Editing a nanobody against a Streptomyces TetR family regulator

The starting design was a nanobody of 118 residues, set against the helices of a Streptomyces protein containing a TetR family transcriptional regulator C-terminal domain. The structures and binding effects described here came from computation, and none was measured.

Target sequence: MNGSEASIGCLQTSTATVPARMVASRQALLTFAMDFAAEQTTRRISRSLEELGDPPHPRDVLRLTLTEMLPLHADARATSRMNAAYVVEALHDEKVFARTRDAMAQGRLQIEQLIRQAIVDGHIDSTRDPATETNLLLALTGFATLIELNVIDPRDALKAVDQHLDRLFG

Starting nanobody: QVQLVESGGGLVQAGGSLRLSCVVSGSVFKINGHGWYRQAPGKQRELVAAIFIGGNTEYVDSVKGRFTISKDNAKKTVYLQMNSLKPEDTADYFCNLGPLLPFMPSVWGQGTQVTVSS

Backbone model:
């Protein structure tokens, strides 16, 4: 069969993607890496939150959350890159998709509830829509790509984050 | 490292009550939101109740008024008080430590079985 060149060529050109039988190994590795990154990030944020007071002001909590999602230091950059890889895997694996969707939905809900409480406490104007404001905050994580590709200076991303938070809490 | 250990599941008659407990190891307990999820055979895992950093709670409609989520910061424990149990509440119940960052995975416990008989 002309398949000797095609079949061997497919194997030899090995520019082909990871074989299907290796998917579980790749998935397992990415899941382990994400779980480890989540634990390390949680510890880092916990320490920072303890330094912000008790209870911390919601603006400070949101700023910390957003800046930890940006590649502004080595650990946050590693987390950002790993998250991007996990999202790509989610597009090809239903279990990873479900885990990723659930994690994102939970995280989004936590931010929304923080905003709702900030409105009750008078830190944010009551005419603001919590769901919309949450989506706008999450959109700022798009700065990660711009920073990684050197399209913008990290200081410009931080300035934009701070200006947005001042508007929200202003 | 963070570990979640659930307890309190078991067999109970309809109309009865159970209290689920989830002990969270580590210092991160007080700063993360927590949730209880359940998964019935052949169904997708669903959120049952959540408690957030600020103390606000959320419940799926089918358990409102019957279930109460709470936490004890000193004991690093999250509770789910389940009253007026129905056969439809039969499921594996999982404790969840919610992510502070939206793209990060949650941390899950092993689960505890709740069976509600007629």
């Amino acid at each position: 069969m002309n398949g000797s060149e095609a079949s061997i060529g497919c194997l030899q050109t090995s520019t082909a993607t990871v074989p299907a039988r290796m998917v579980a190994s790749r998935q397992a590795l990415l899941t382990f890496a994400m779980d480890f990154a989540a634990e390390q990030t949680t510890r880092r944020i916990s320490r920072s939150l303890e330094e912000l007071g008790d209870p911390p002001h919601p603006r400070d909590v949101l700023r910390l959350t957003l800046t930890e999602m940006l590649p502004l230091h080595a650990d946050a950059r590693a987390t950002s890159r790993m998250n991007a890889a996990y999202v790509v895997e989610a597009l090809h694996d239903e279990k990873v998709f479900a885990r990723t969707r659930d994690a994102m939905a939970q995280g989004r809900l936590q931010i929304e509830q923080l905003i709702r409480q900030a409105i009750v406490d008078g830190h944010i104007d009551s005419t603001r829509d919590p769901a919309t404001e949450t989506n706008l905050l999450l959109a700022l994580t798009g700065f990660a790509t711009l920073i990684e590709l050197n399209v913008i200076d990290p200081r410009d991303a931080l300035k934009a984050v701070d200006q947005h938070l001042d508007r929200l809490f202003g | 490292q963070v570990q979640l250990v659930e307890s309190g599941g078991g067999l109970v008659q309809a109309g009865g009550s159970l209290r689920l407990s989830c002990v969270v190891s580590g210092s991160v307990f007080k700063i993360n939101g927590h949730g209880w999820y359940r998964q019935a055979p052949g169904k997708q895992r669903e959120l049952v109740a959540a408690i957030f950093i600020g103390g606000n709670t959320e419940y799926v409609d089918s358990v409102k008024g019957r279930f109460t989520i709470s936490k004890d910061n000193a004991k690093k424990t999250v509770y789910l008080q389940m009253n007026s149990l129905k056969p439809e509440d039969t499921a594996d119940y999982f404790c969840n430590l919610g992510p502070l960052l939206p793209f990060m995975p949650s941390v899950w416990g092993q689960g505890t079985q709740v069976t509600v008989s007629s």

Residues are numbered sequentially along each chain, not by an antibody scheme. The binder's CDR3 loop, from Pro99 to Pro105, lay on a largely nonpolar patch that included the target's Met34, Ala38, Ile45, Met69 and Met104. CDR1 rested against target Thr42, Ser46 and Leu49, while CDR2 met Leu109, Gln110, Gln113 and Gln117. Each mutant was built on, and compared with, the best design so far, called the working design.

When P105F was modeled, the complex with the target was essentially unaffected. This CDR3 proline had packed against target Met34 and Ala38. Phenylalanine kept Met34 and exchanged Ala38 for Tyr86, Arg99 and Ala103. The larger ring reached new surface without a net benefit, so proline stayed.

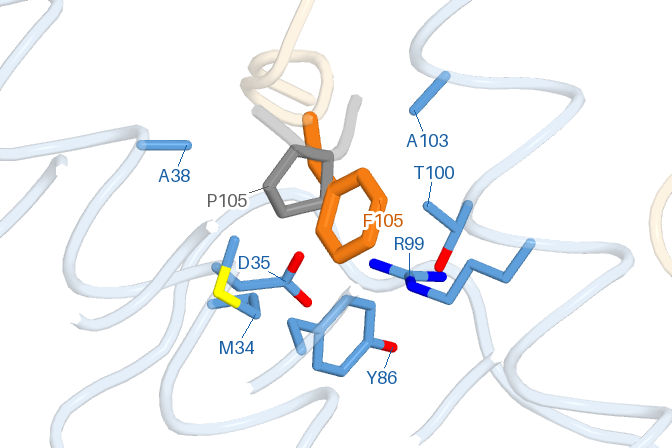
P105F near target Met34, Ala38 and Tyr86, with the old side chain gray, the new one orange and target residues blue. Dashes in these pictures mark polar contacts in a single prediction; the description keeps to bonds found in a majority of the models.

The pair L101N and P102S was predicted to be unfavorable for binding. In CDR3, Leu101 had lain against target Thr41, Ile45, Thr65, Glu68 and Met69, and Pro102 against Met69, Gly107, Ile111 and Leu138. The mutant could not be placed reliably on the target and was dropped. Polar side chains probably suited this greasy patch poorly, and losing proline may have loosened the loop, but the two effects could not be separated.

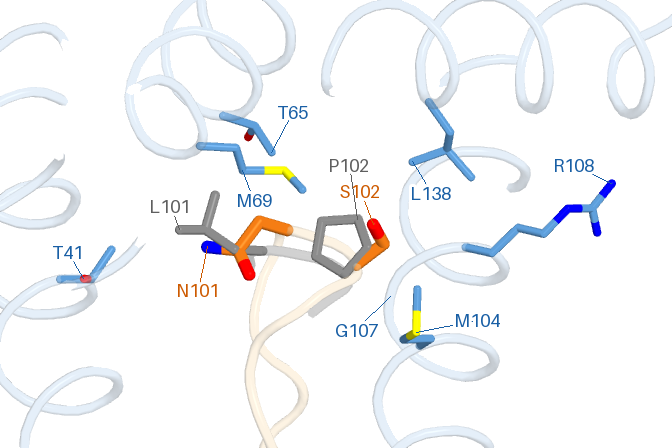
L101N and P102S with target Thr65, Met69, Gly107 and Leu138.

With N32M, the complex was expected to form about as readily as before. Asn32 in CDR1 had only grazed target Gln110, and methionine found no lasting partner. Small gains and losses elsewhere, including a lost hydrogen bond from binder Tyr37 to target Gln106, gave no reason to keep the edit.

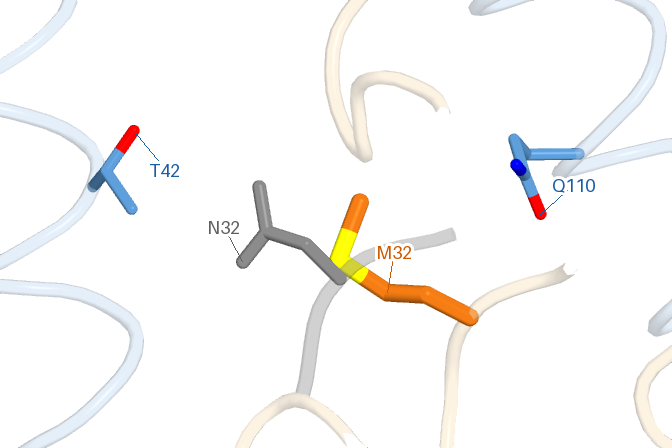
N32M with target Thr42 and Gln110.

Modeling N32F together with F103Q left the stability of the complex about the same. Phenylalanine at 32 made no consistent contact. In CDR3, Phe103 had packed against target Met69, Asn83 and Met104, whereas glutamine retained only Met69. The contacts did not explain why this loss cost so little. Neither edit was kept.

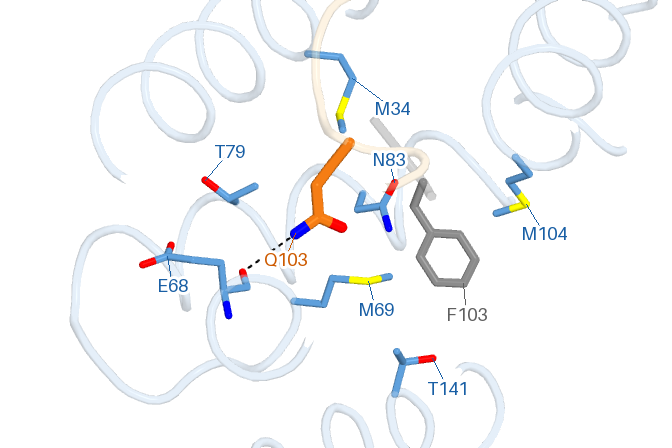
F103Q with target Met69, Asn83 and Met104.

P105Y was computed to be neutral for binding. Tyrosine gave up proline's contacts with target Met34 and Ala38, packed against Tyr86, Arg99 and Ala103, and hydrogen bonded to Tyr86. Like phenylalanine, it seemed to trade one patch for another of similar value, and the working design was unchanged.

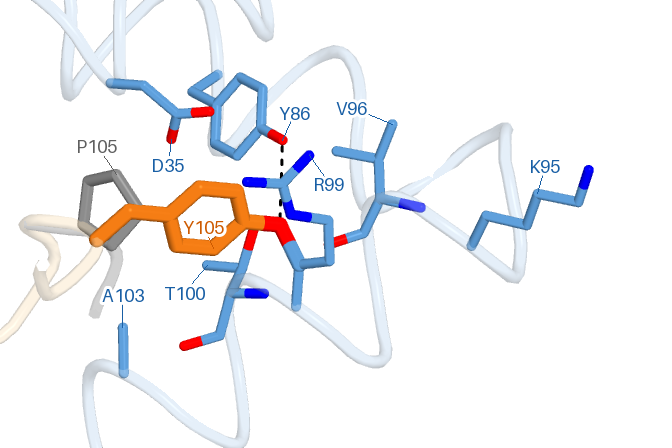
P105Y with target Tyr86, Arg99 and Ala103.

A binder carrying L101M was predicted to form its complex as readily as the working design. Methionine held on to target Thr65 and Met69 but not Thr41, Ile45 or Glu68, and the neighboring binder residues Pro102 and Phe103 adjusted their packing. Another nonpolar side chain was evidently tolerated here, though leucine was retained.

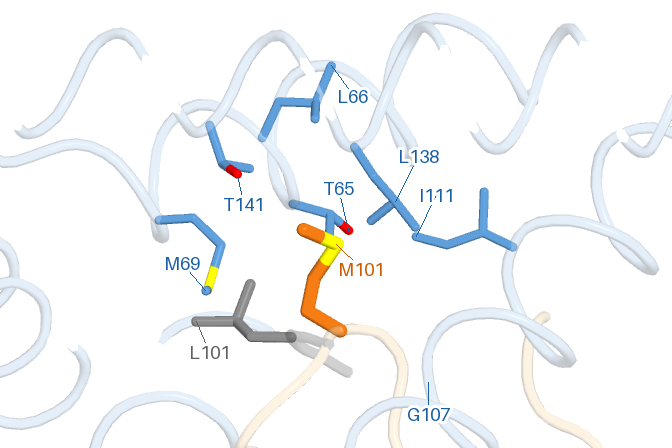
L101M with target Thr65, Met69 and Ile111.

When L100T was modeled, the complex was stabilized. Leu100 in CDR3 had packed only against target Ile45. Threonine kept that contact and added both packing and a hydrogen bond with Thr42. Elsewhere, binder Gln1 reached target Glu39, and binder Asn96 hydrogen bonded to Gln106. Threonine branches at its first side-chain carbon, a shape that may have fitted closer to the helix. This mutant became the working design.

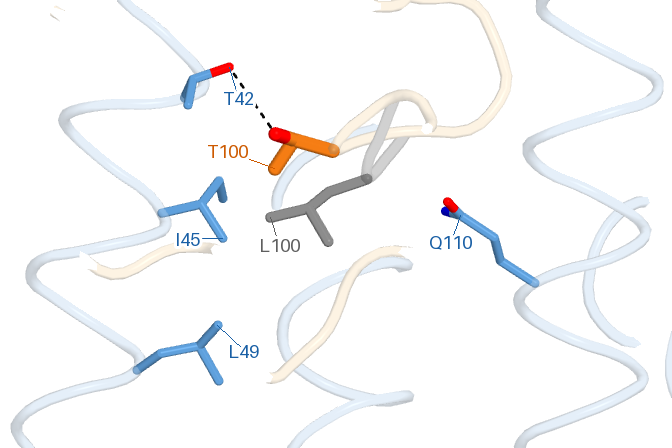
L100T with target Thr42 and Ile45.

F52Q was neutral for predicted binding. The CDR2 phenylalanine had covered target Leu109, Gln110 and Gln113, while glutamine touched only Gln113. Hydrogen bonds to target Gln106 and Gln113 disappeared, but new packing by binder Val2, Ser27 and Pro102 may have compensated. Phe52 stayed.

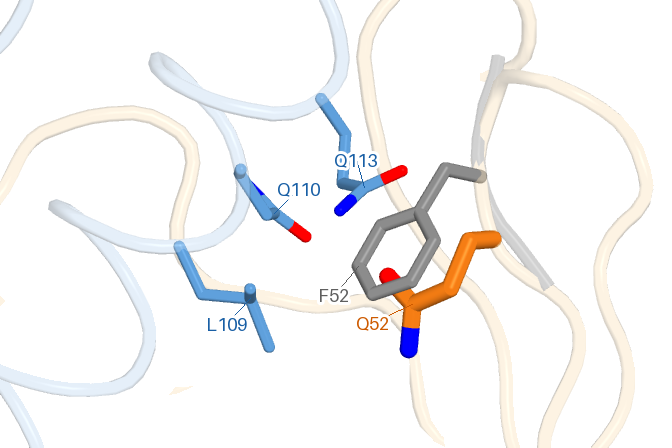
F52Q with target Leu109, Gln110 and Gln113.

After I31L and T100I, the complex was expected to form more readily. In CDR1, Ile31 had packed against target Leu49, whereas leucine merely brushed Ser46. Isoleucine at 100 gave up the hydrogen bond to target Thr42 but packed against Thr41, Thr42 and Ile45, and binder Met104 gained contact with Ala37. The hydrogen bond was therefore dispensable. Isoleucine branches as threonine does and offers more nonpolar surface, which may have helped, but neither edit was tested alone. Both were carried forward.

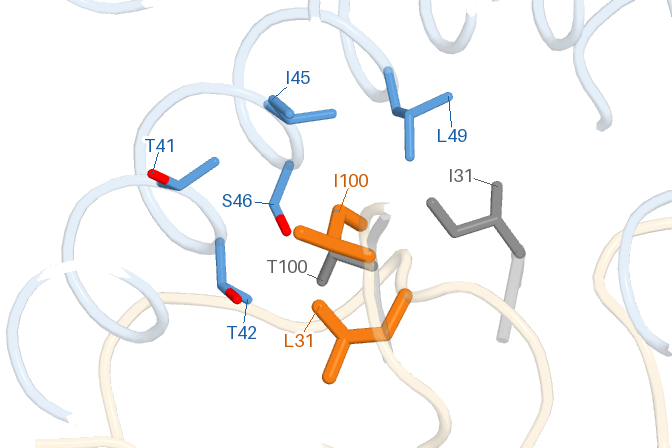
I31L and T100I with target Thr41, Thr42, Ile45, Ser46 and Leu49.

When G98D was modeled, the complex was greatly stabilized. Gly98 in CDR3 had scarcely reached target Gln110. Aspartate packed against Gln106, and the binder shifted on the target. Binder Val28 gained packing against target Ile45 and Leu49, and binder Lys30 exchanged a salt bridge with Asp54 for a hydrogen bond to the Leu52 backbone. The contact from binder Gln1 to Glu39 and the hydrogen bond from Tyr37 to Gln106 were lost. In the new pose, binder Ile100 lay against target Thr65, Gln110 and Ile111. Replacing flexible glycine may have settled the loop into a better fit, since the local contact alone seemed too modest to explain the gain. The edit joined the working design.

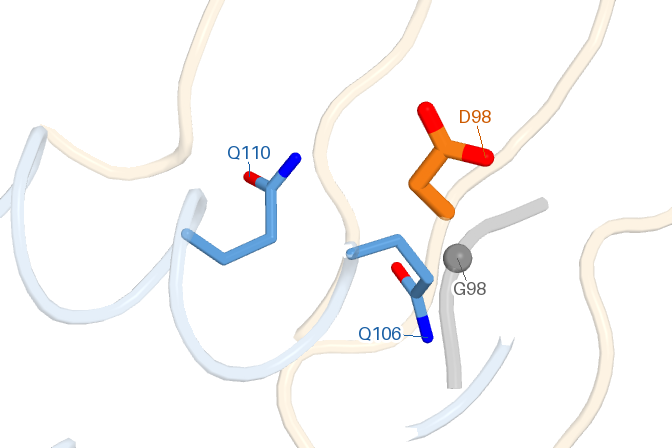
G98D with target Gln106 and Gln110.

I53V was computed to be neutral for binding. Ile53 in CDR2 had packed against target Val61 and Leu114. The shorter valine lost that packing, while its backbone hydrogen bonded to Gln110. The exchange appeared even, and isoleucine was kept.

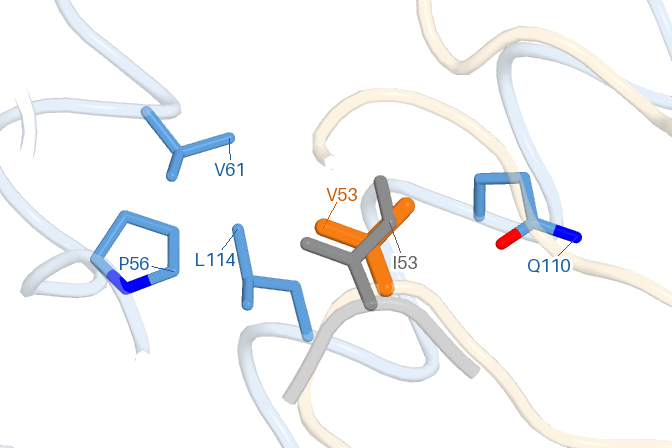
I53V with target Val61, Gln110 and Leu114.

With H34K, the complex was predicted to form just as readily. Neither histidine nor lysine at this CDR1 position held a contact with the target, so the added charge had no apparent partner there. Binder Leu31 lost its packing against target Val61, and the edit was set aside.

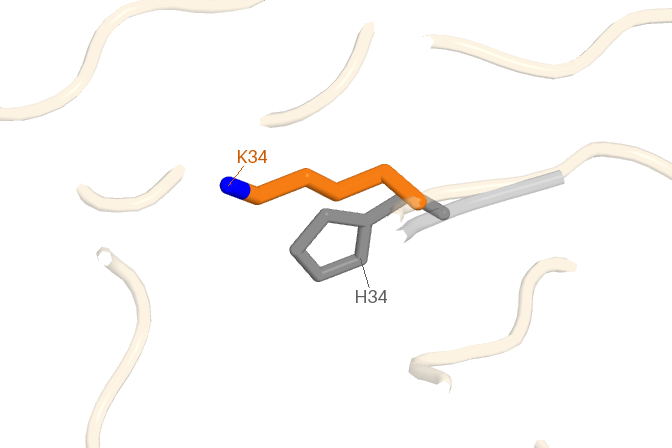
H34K, with no target residue close enough to be drawn.

When I100L and M104Q were modeled together, the complex was greatly destabilized. Leucine at 100 still touched target Thr65, Gln110 and Ile111, and glutamine at 104 still touched Ala38. Elsewhere, binder Ile53 lost target Leu114 and binder Phe103 gained target Thr100. Such small changes did not account for so large a drop. Leucine may have fitted less snugly, or a polar amide may have been costly against alanine, but either edit could have been responsible. Both were discarded.

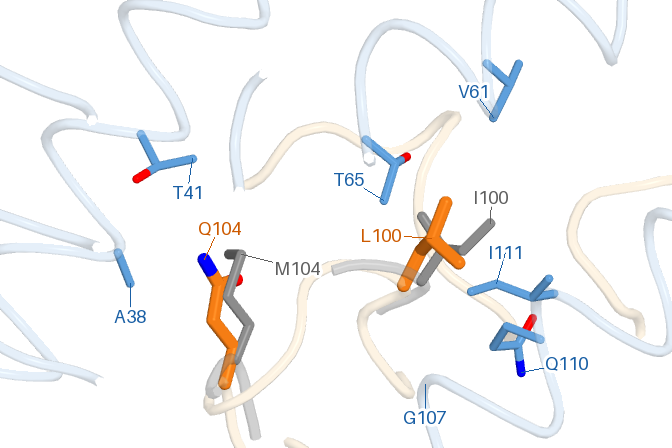
I100L and M104Q with target Ala38, Thr65, Gln110 and Ile111.

The combination of H34K and D98S was neutral for predicted binding. Lys34 again had no stable partner, and serine packed against target Gln106 as aspartate had. Because H34K alone had been neutral, the benefit at 98 probably came from having a small side chain in place of glycine, and not from negative charge. The working design stood.

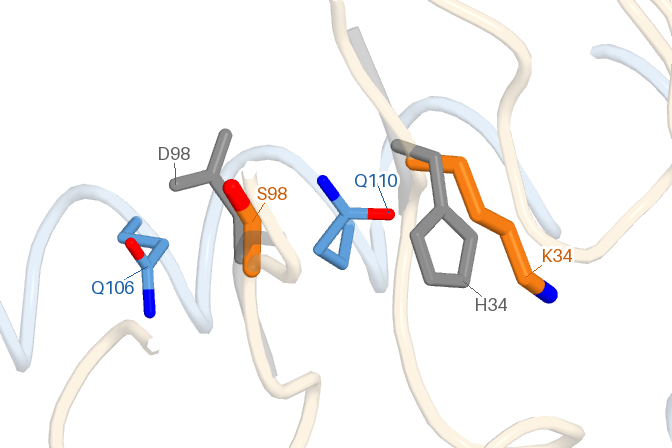
H34K and D98S, with target Gln106 and Gln110.

With N32D and I53V, the complex was expected to form about as readily. Aspartate lost the faint contact of Asn32 with target Gln110. Valine again swapped packing against Val61 and Leu114 for a backbone hydrogen bond to Gln110, while the backbone of binder Gly33 lost its own bond to that residue. Neither edit was adopted.

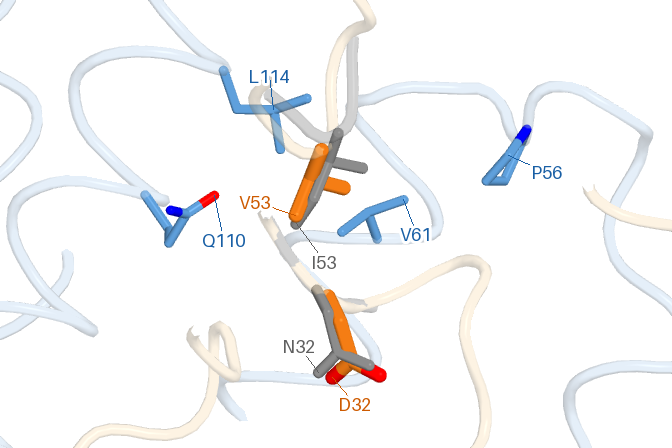
N32D and I53V with target Val61, Gln110 and Leu114.

The best design overall was the one completed by G98D, and it differed from the start by I31L, G98D and L100I. Its predicted binding was far better than that of the starting design, and its interface was modeled with confidence.

Final nanobody: QVQLVESGGGLVQAGGSLRLSCVVSGSVFKLNGHGWYRQAPGKQRELVAAIFIGGNTEYVDSVKGRFTISKDNAKKTVYLQMNSLKPEDTADYFCNLDPILPFMPSVWGQGTQVTVSS

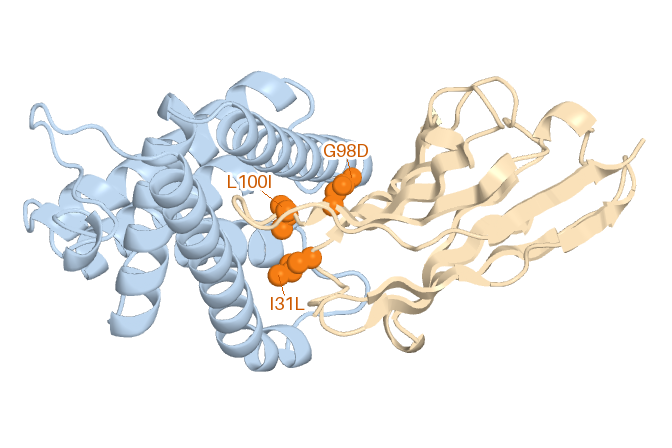
The whole final complex, with the target pale blue, the binder pale orange and side chains that differ from the start as orange spheres.

For this target, the predictions favored an interface carried by a mostly nonpolar CDR3. They favored a small polar side chain at binder position 98, aspartate or serine, against target Gln106, and isoleucine at 100 against Thr65, Gln110 and Ile111. Leu101, Pro102, Phe103 and Met104 continued the contact across target Thr65, Met69, Val87 and Ala38. Around that core, binder Val28 and Leu31 covered target Leu49, Phe52 and Ile53 lay along the helix from Leu109 to Leu114, and Lys30, Gly33, Asn56 and Asn73 supplied hydrogen bonds.

The predictions argued against glycine at 98, against making 101 and 102 polar together, and against pairing leucine at 100 with glutamine at 104. They offered no reward for the replacements tried at 32 and 34, which made no lasting target contact, or for aromatic rings at 105. Positions 52, 53 and 103 tolerated the edits tried without improving. Overall, they favored a well-seated CDR3, especially at 98 and 100, over the addition of bulk or charge at its edges.